User: Which surface of the target does this minibinder cover? The target is an ESAT-6-like protein from Nocardia.

Target sequence: MAGQLEASEEAIRKFTENCRQRHSDLQASITALNAKSDATTATWSGAARGAFDTLMDNYFAQAKKLNDQLDQTSDKLAHAGTKFADQDQQFAQQVAAQASSLDLP

Starting binder: MSRRLRRLLRQLAEQIPEEAEALVDATGDIARVDRPVSRFVRRYTRRIVVDLLDLADAAADIYGDDDEARRVRRRFRRIMRRL

Modelled complex:
Amino acid sequence: MAGQLEASEEAIRKFTENCRQRHSDLQASITALNAKSDATTATWSGAARGAFDTLMDNYFAQAKKLNDQLDQTSDKLAHAGTKFADQDQQFAQQVAAQASSLDLP
Amino acid sequence: MSRRLRRLLRQLAEQIPEEAEALVDATGDIARVDRPVSRFVRRYTRRIVVDLLDLADAAADIYGDDDEARRVRRRFRRIMRRL
Repeated sequence: MAGQLEASEEAIRKFTENCRQRHSDLQASITALNAKSDATTATWSGAARGAFDTLMDNYFAQAKKLNDQLDQTSDKLAHAGTKFADQDQQFAQQVAAQASSLDLP
Repeated sequence: MSRRLRRLLRQLAEQIPEEAEALVDATGDIARVDRPVSRFVRRYTRRIVVDLLDLADAAADIYGDDDEARRVRRRFRRIMRRL
């Protein structure tokens, strides 16, 4: 019985770390594509430049939306994992530190 | 596992394929403008979509059942073919 709960909590913890890693990777990809977009349009002008900028803006908007979702999801999962686990003293310390501006006992 | 956690994972697994399709659509639109850049954007998009498949598959495996995981994998295969 304890093994079932610990296995579920372990799976959630590992998924949270995976989600945070993908958030970091996506952020790096957005940065690299932004730099590539800037380099590409440096020699462009007129309607072609405007059309490209519009299309890349949409791409970055979709990528940012996803990246924000990964960030929010990983935070929610981390908080839920701490609440269920209650055995993760280090997570509780990190949450308490982040919540130091909140009312704590 | 709590009902809130299951709902969160399900939402992620359902939303990720939609966002992946949006990136693929945007990649296709960029391909009309400049071939060297579209090749680079497509390569990045492919890597992102593979990572998103891994996340969606893992989420479905935790919260869902075999049918959900199979459905997620099938949808991502269709998305990958567009790249």

Model: Two binder helices cover a long, mostly helical face, from the target's Phe15 and Leu77 at one end, past Leu66 and Tyr59, to Trp44 and Phe52 at the other. The structures and binding effects discussed here are computed estimates, not measurements.

User: Each round is compared with the parent sequence, the best design so far. In the first, binder Ala59 and Ile62 both rest on target Phe15. Does A59W/I62R bind better or worse?

Model: Worse, by prediction. Trp59 still meets Phe15, but Arg62 leaves it and only grazes target Ala11. Losing nonpolar cover on that ring may be the cost, though the tryptophan could contribute.

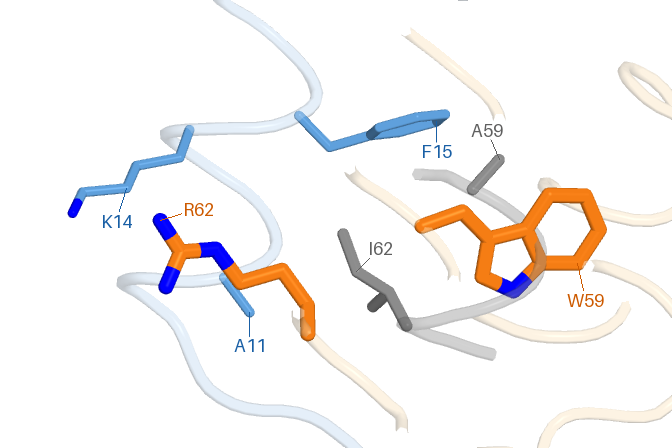
A59W/I62R near target Ala11, Lys14 and Phe15, with old side chains gray, new ones orange and target residues blue. The close-ups each come from a single predicted structure, whose polar contacts are dashed; the discussion ignores those that don't recur across predictions.

User: Binder Leu8 lies against target Lys76 and Leu77, and Ala59 against Phe15. Is L8V/A59V a better binder than the parent sequence?

Model: No, it is predicted to be poorer. Val8 touches target Thr73 and Leu77, while Val59 gives up Phe15 and just brushes Leu77. Binder Leu9 and Leu12 also lose Phe15, so the branched valines may disturb this nonpolar cluster.

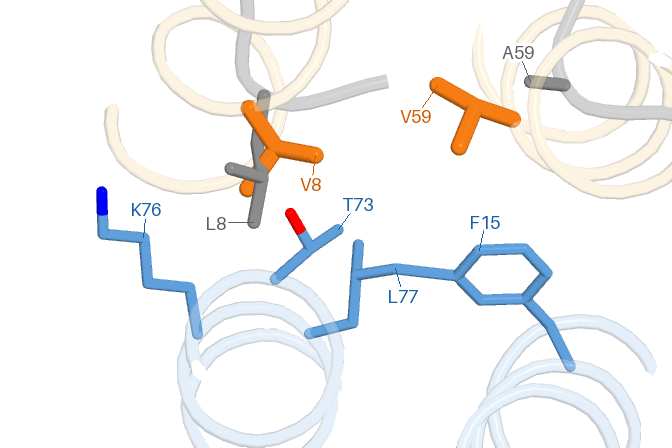
L8V/A59V with target Phe15, Thr73, Lys76 and Leu77.

User: Binder Gln15 hydrogen-bonds to target Gln69, and Leu55 sits among target Phe15, Asn18, Cys19 and Arg22. Does Q15T/L55E compromise recognition?

Model: Yes, severely in the prediction. No reliable binding arrangement emerges, so new contacts cannot be read. A charge in Leu55's partly nonpolar site is a plausible cause, but the substitutions are not separated.

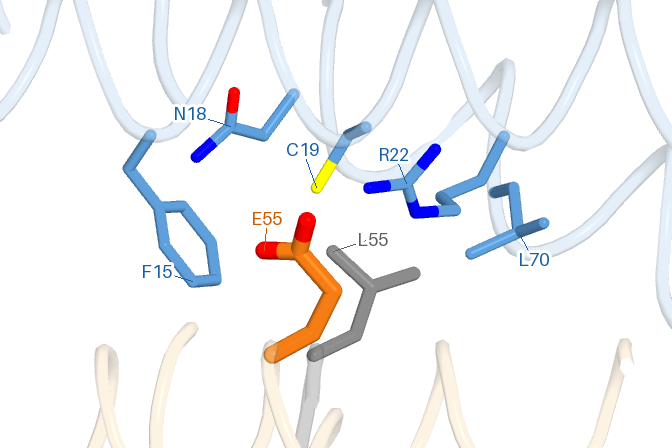
L55E with target Phe15, Asn18, Cys19, Arg22 and Leu70.

User: Binder Val41 touches target Tyr59, and Ile48 touches Leu26 and Ser29. Is V41L/I48R worth synthesizing for tighter binding?

Model: No, it is expected to bind worse. Leu41 keeps Tyr59 and adds target Met56, but Arg48 trades its old partners for target Arg22. Uncovering Leu26 and bringing positive charges together could outweigh the added packing.

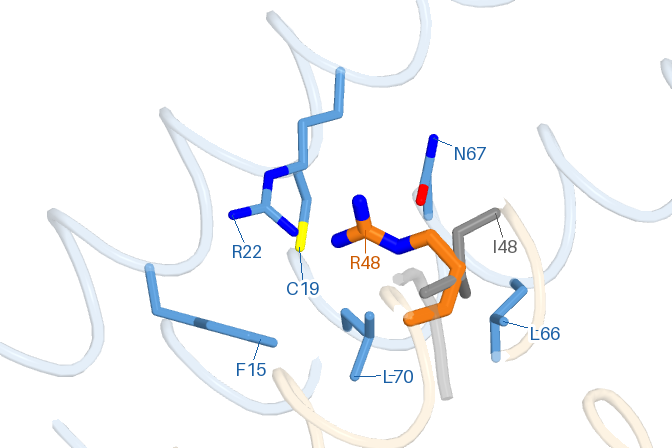
I48R with target Phe15, Cys19, Arg22, Leu66, Asn67 and Leu70.

User: Binder Ser2 skims target Phe84, while Val33 nestles against Trp44 and Phe52. Is S2D/V33A enhancing, neutral or detrimental for affinity?

Model: Detrimental, as modelled. Asp2 settles against Phe84, but Ala33 loses Trp44 and scarcely reaches target Phe52 and Leu55. Alanine is probably too small for this aromatic patch.

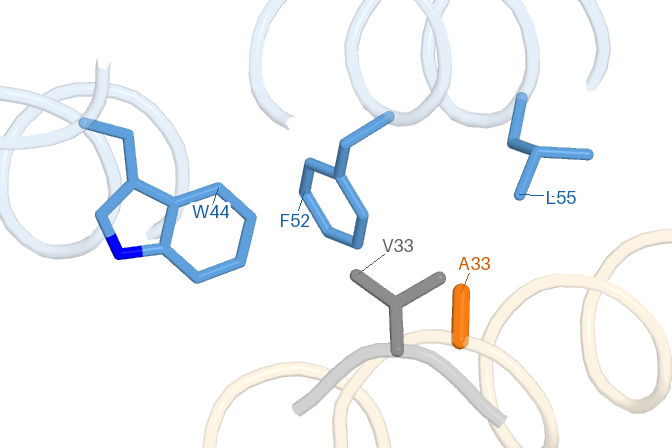
V33A with target Trp44, Phe52 and Leu55.

User: Binder Leu5 contacts target Phe84, and Phe40 covers Leu33 and Lys36. Does L5M/F40Y impair binding?

Model: Yes, predicted binding is impaired. Met5 moves from Phe84 to target Leu77 and Ala80, while Tyr40 keeps the same partners. These modest changes do not clearly explain the decline.

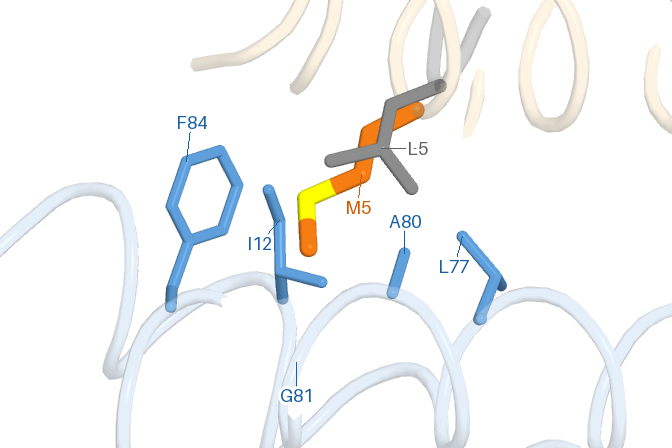
L5M with target Ile12, Leu77, Ala80, Gly81 and Phe84.

User: Binder Thr27 only grazes target Tyr59, and Val41 sits against it. Tell me whether T27W/V41Y binds better or worse.

Model: The prediction is worse. Trp27 leans on Tyr59, Tyr41 turns to target Leu33 and Met56, and binder Val33 loses target Trp44. The large rings may rearrange an already well-filled area.

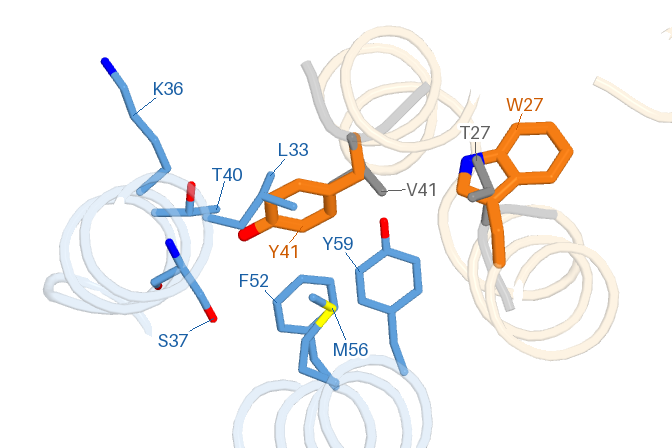
T27W/V41Y with target Leu33, Lys36, Ser37, Thr40, Phe52, Met56 and Tyr59.

User: Binder Glu19 touches target Leu66 and forms a salt bridge with Lys65. Leu23 contacts target Tyr59, Gln62 and Ala63. Is E19M/L23F the better binder?

Model: No, the two are predicted to be on par, so the parent sequence stays. Met19 lies against target Leu66 and Gln69, and Phe23 adds Leu66 to the leucine's partners. Extra nonpolar contact may offset the lost salt bridge.

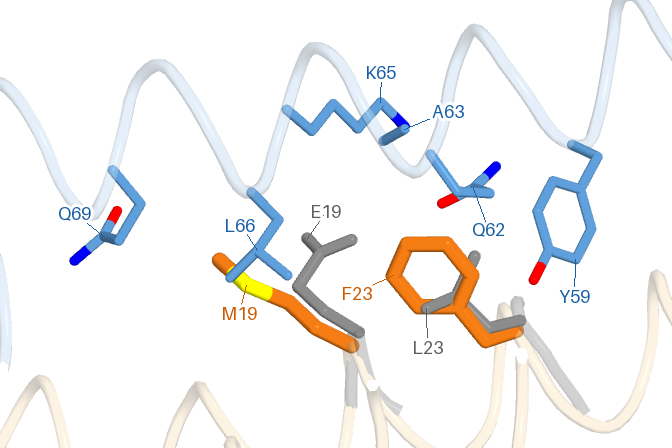
E19M/L23F with target Tyr59, Gln62, Ala63, Lys65, Leu66 and Gln69.

User: Binder Leu9 touches target Phe15 and Leu77, and Leu23 again starts on Tyr59, Gln62 and Ala63. Does L9Q/L23M compromise recognition?

Model: Yes, predicted recognition suffers greatly. The binder shifts, Gln9 has no stable partner, and binder Leu12 loses target Phe15 and Thr73. Met23 makes the contacts Phe23 does, so suspicion falls on the polar glutamine in a nonpolar cluster.

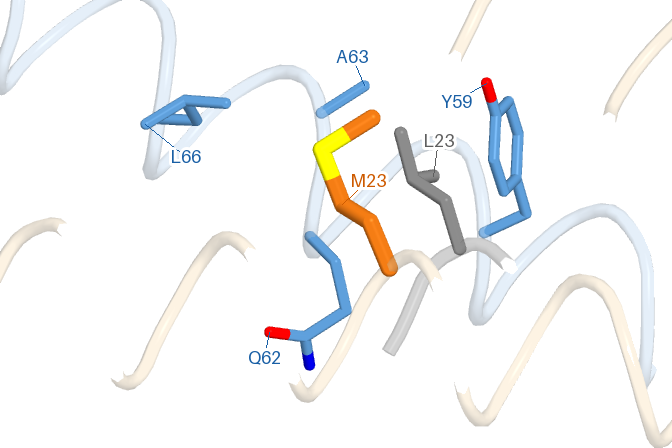
L23M with target Tyr59, Gln62, Ala63 and Leu66.

User: Binder Asp34, in a loop, rests on target Trp44, and Leu23 has those same partners. Is L23Y/D34S worth making?

Model: No, it is expected to bind far worse, and no trustworthy pose appears. Since phenylalanine seems tolerated at 23, tyrosine's hydroxyl may fit poorly, or the loop may need its aspartate.

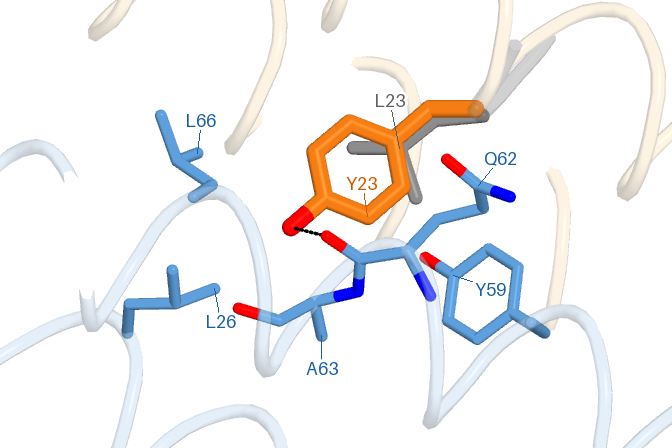
L23Y with target Leu26, Tyr59, Gln62, Ala63 and Leu66.

User: Binder Asp51 forms a salt bridge with target Arg22 but lies near the like-charged Asp25. Ile62 touches target Phe15. How would you classify D51M/I62L?

Model: Enhancing, by prediction, and it becomes the parent sequence. Met51 lies along Arg22 and Asp25, Leu62 keeps Phe15, and binder Leu55 gains target Leu70. Relief of charge repulsion and a closer nonpolar fit could both help, so neither substitution earns sole credit.

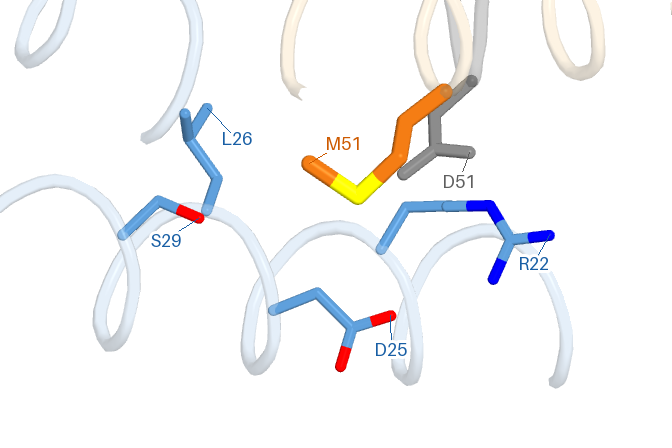
D51M with target Arg22, Asp25, Leu26 and Ser29.

User: In this parent sequence, binder Glu19 still contacts target Lys65 and Leu66, and Ala59 contacts Phe15. Does E19D/A59K impair binding?

Model: Yes, heavily, as computed. Asp19 preserves the salt bridge and Lys59 touches Phe15, but binder Leu5 loses target Ala80 and Phe84. Every replacement of Ala59 is larger and accompanies a decline, which suggests limited room there.

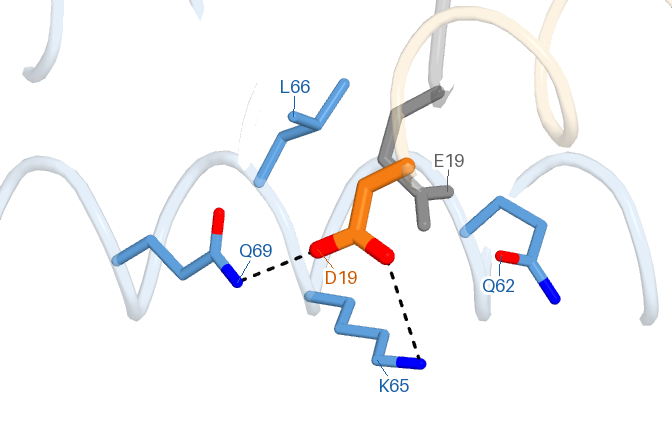
E19D with target Gln62, Lys65, Leu66 and Gln69.

User: Binder Phe40 now spans target Leu33, Lys36, Ser37 and Thr40, while Leu62 touches Phe15. Does F40H/L62R bind better or worse?

Model: Far worse, in the prediction. The binder repositions, His40 meets target Ser29 and Leu33, and Arg62 abandons Phe15 for target Leu5. As in the first round, arginine seems a poor cover for that ring, and histidine's polarity may add to the loss.

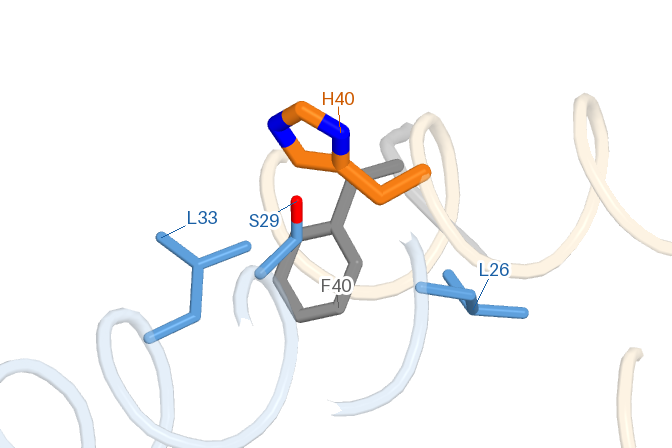
F40H with target Leu26, Ser29 and Leu33.

User: Binder Gln15 now only brushes target Gln69, and Ile16 lightly touches Leu66 and Leu70. Is Q15T/I16L better than the parent sequence?

Model: Yes, it is the better predicted binder, and both substitutions carry forward. Thr15 and Leu16 make the same faint contacts, which leaves the gain unexplained. Threonine's presence here does point toward L55E as the problem in the third round.

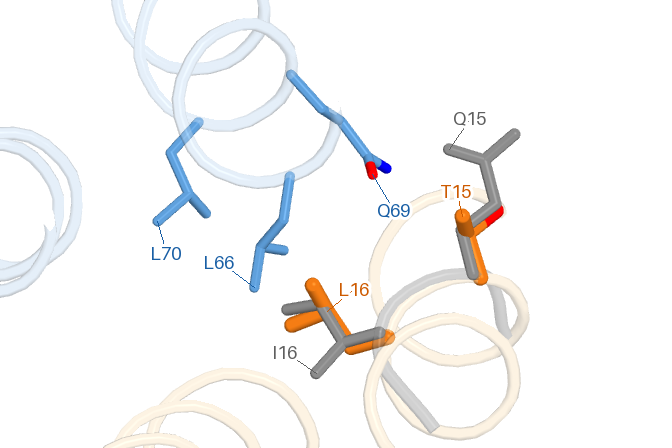
Q15T/I16L with target Leu66, Gln69 and Leu70.

User: Binder Leu8 touches target Lys76 and Leu77, and Leu55 touches Phe15, Asn18, Cys19, Arg22 and Leu70. Does L8W/L55E compromise recognition?

Model: Yes, modelled recognition is weaker. Trp8 loses Leu77. Glu55 keeps Cys19, forms a salt bridge with Arg22 and hydrogen-bonds to target His23, but lets go of Phe15, Asn18 and Leu70. The polar bonds apparently do not repay the lost packing.

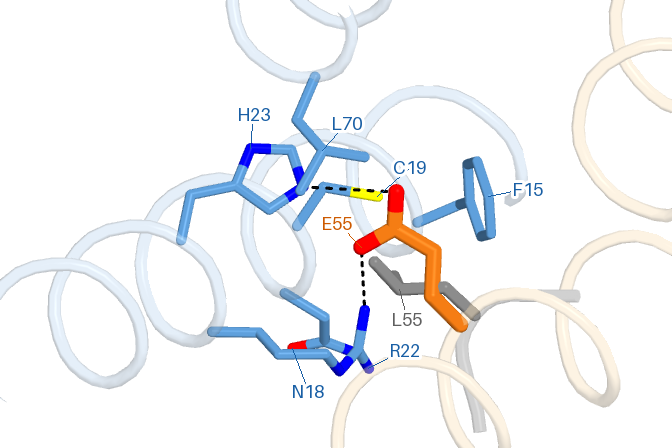
L55E with target Phe15, Asn18, Cys19, Arg22, His23 and Leu70.

User: Binder Leu5 now sits on target Ile12 and Ala80, and Leu62 on Phe15. Is L5R/L62S worth synthesizing?

Model: No, predicted binding is much worse. The pose moves, and neither new residue holds a lasting contact with the target. Polar side chains probably remove nonpolar anchors from both helices at this end.

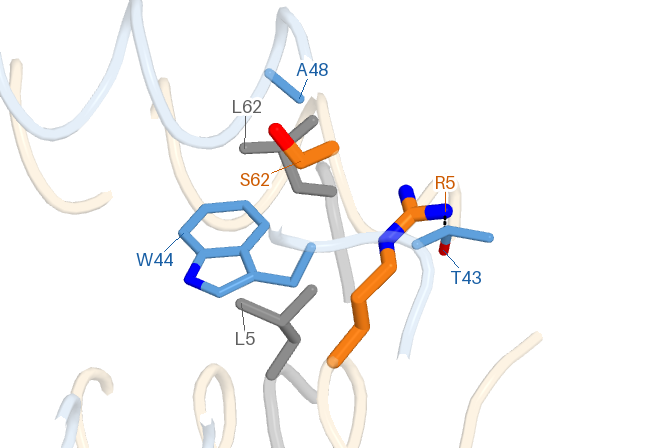
L5R/L62S with target Thr43, Trp44 and Ala48, the old binder overlaid on the new pose.

User: Binder Asp34 touches target Trp44, and Leu55 fills its site between Phe15, Arg22 and Leu70. Is D34M/L55H enhancing, neutral or detrimental?

Model: Strongly detrimental, as computed. Met34 adds target Ala48, Ala51 and Phe52, though binder Val33 loses Trp44. His55 retains only target Phe15 and Cys19. Like glutamate, histidine seems a poor stand-in for leucine, but the loop substitution may also matter.

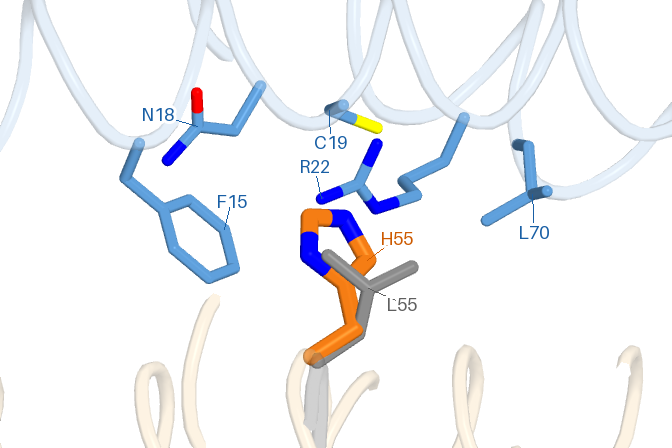
L55H with target Phe15, Asn18, Cys19, Arg22 and Leu70.

User: Binder Leu23 contacts target Tyr59, Gln62 and Ala63, and Tyr44 covers Ser29, Ala32 and Leu33. Does L23Q/Y44N impair binding?

Model: Yes, the predicted impairment is large. Gln23 keeps those partners and hydrogen-bonds to the backbone of Tyr59 and Ala63. Asn44 bonds to Tyr59 too, but leaves the ring's former patch. Burying polar groups and losing aromatic coverage probably cost more than these bonds return.

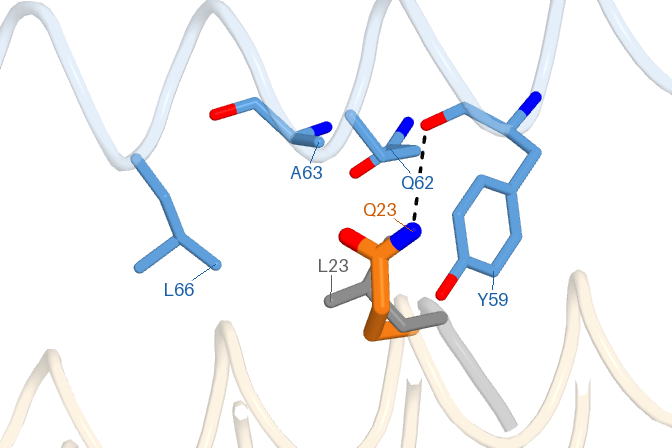
L23Q with target Tyr59, Gln62, Ala63 and Leu66.

User: Binder Leu16 lightly touches target Leu66 and Leu70, and Ala22 sits against Gln62. Does L16A/A22Q bind better or worse?

Model: Much worse, by prediction. Ala16 grazes target Leu66 and Gln69, Gln22 barely meets Gln62, and binder Leu55 loses target Leu70. Leu16 may support neighboring side chains despite its faint contacts, though glutamine could also fit poorly.

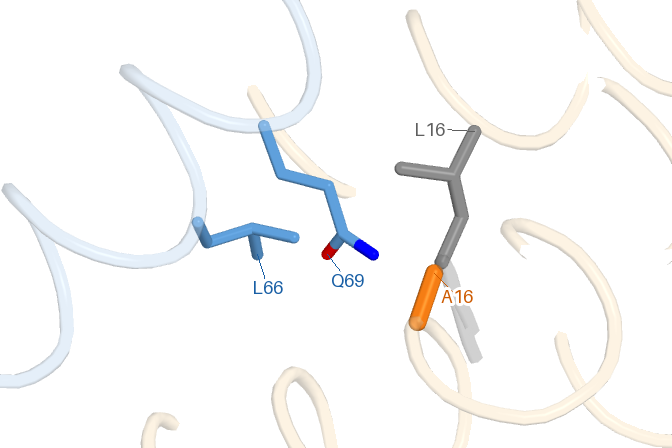
L16A with target Leu66 and Gln69.

User: Which design comes out best overall?

Model: The one carrying Q15T/I16L/D51M/I62L. It is predicted to bind far better than the start, with a confidently modelled interface.

Final binder: MSRRLRRLLRQLAETLPEEAEALVDATGDIARVDRPVSRFVRRYTRRIVVMLLDLADAAADLYGDDDEARRVRRRFRRIMRRL

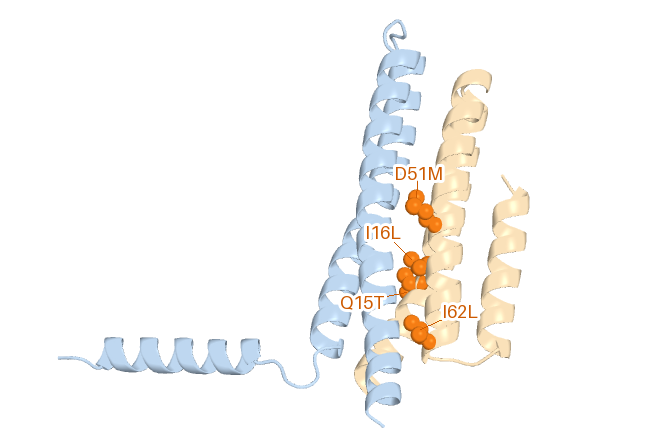
The final complex, with the target pale blue, the binder pale orange and side chains that differ from the start as orange spheres.

User: What does this target want from a binder?

Model: The predictions favor continuous nonpolar coverage, although paired substitutions make each position's role an inference. Around target Phe15 and Leu77, they favor binder leucines at 5, 8, 9, 12, 55 and 62, with a small alanine at 59. In the middle, binder 23 suits leucine or perhaps phenylalanine, Ile30 and Val41 meet target Tyr59, and Leu16 seems to provide support. Binder Phe40, Tyr44 and Ile48 cover the stretch from target Leu26 to Thr40, while Val33, Asp34 and Val37 meet Trp44.

Charge appears to suit the edges, where binder Glu19 pairs with target Lys65 and Asp54 with Arg22. Between target Arg22 and Asp25, the favored design has an uncharged methionine at 51. The predictions argue against polar or charged replacements in the nonpolar clusters, larger residues at binder 41 or 59, alanine at 16 or 33, and trading good packing for a hydrogen bond or salt bridge.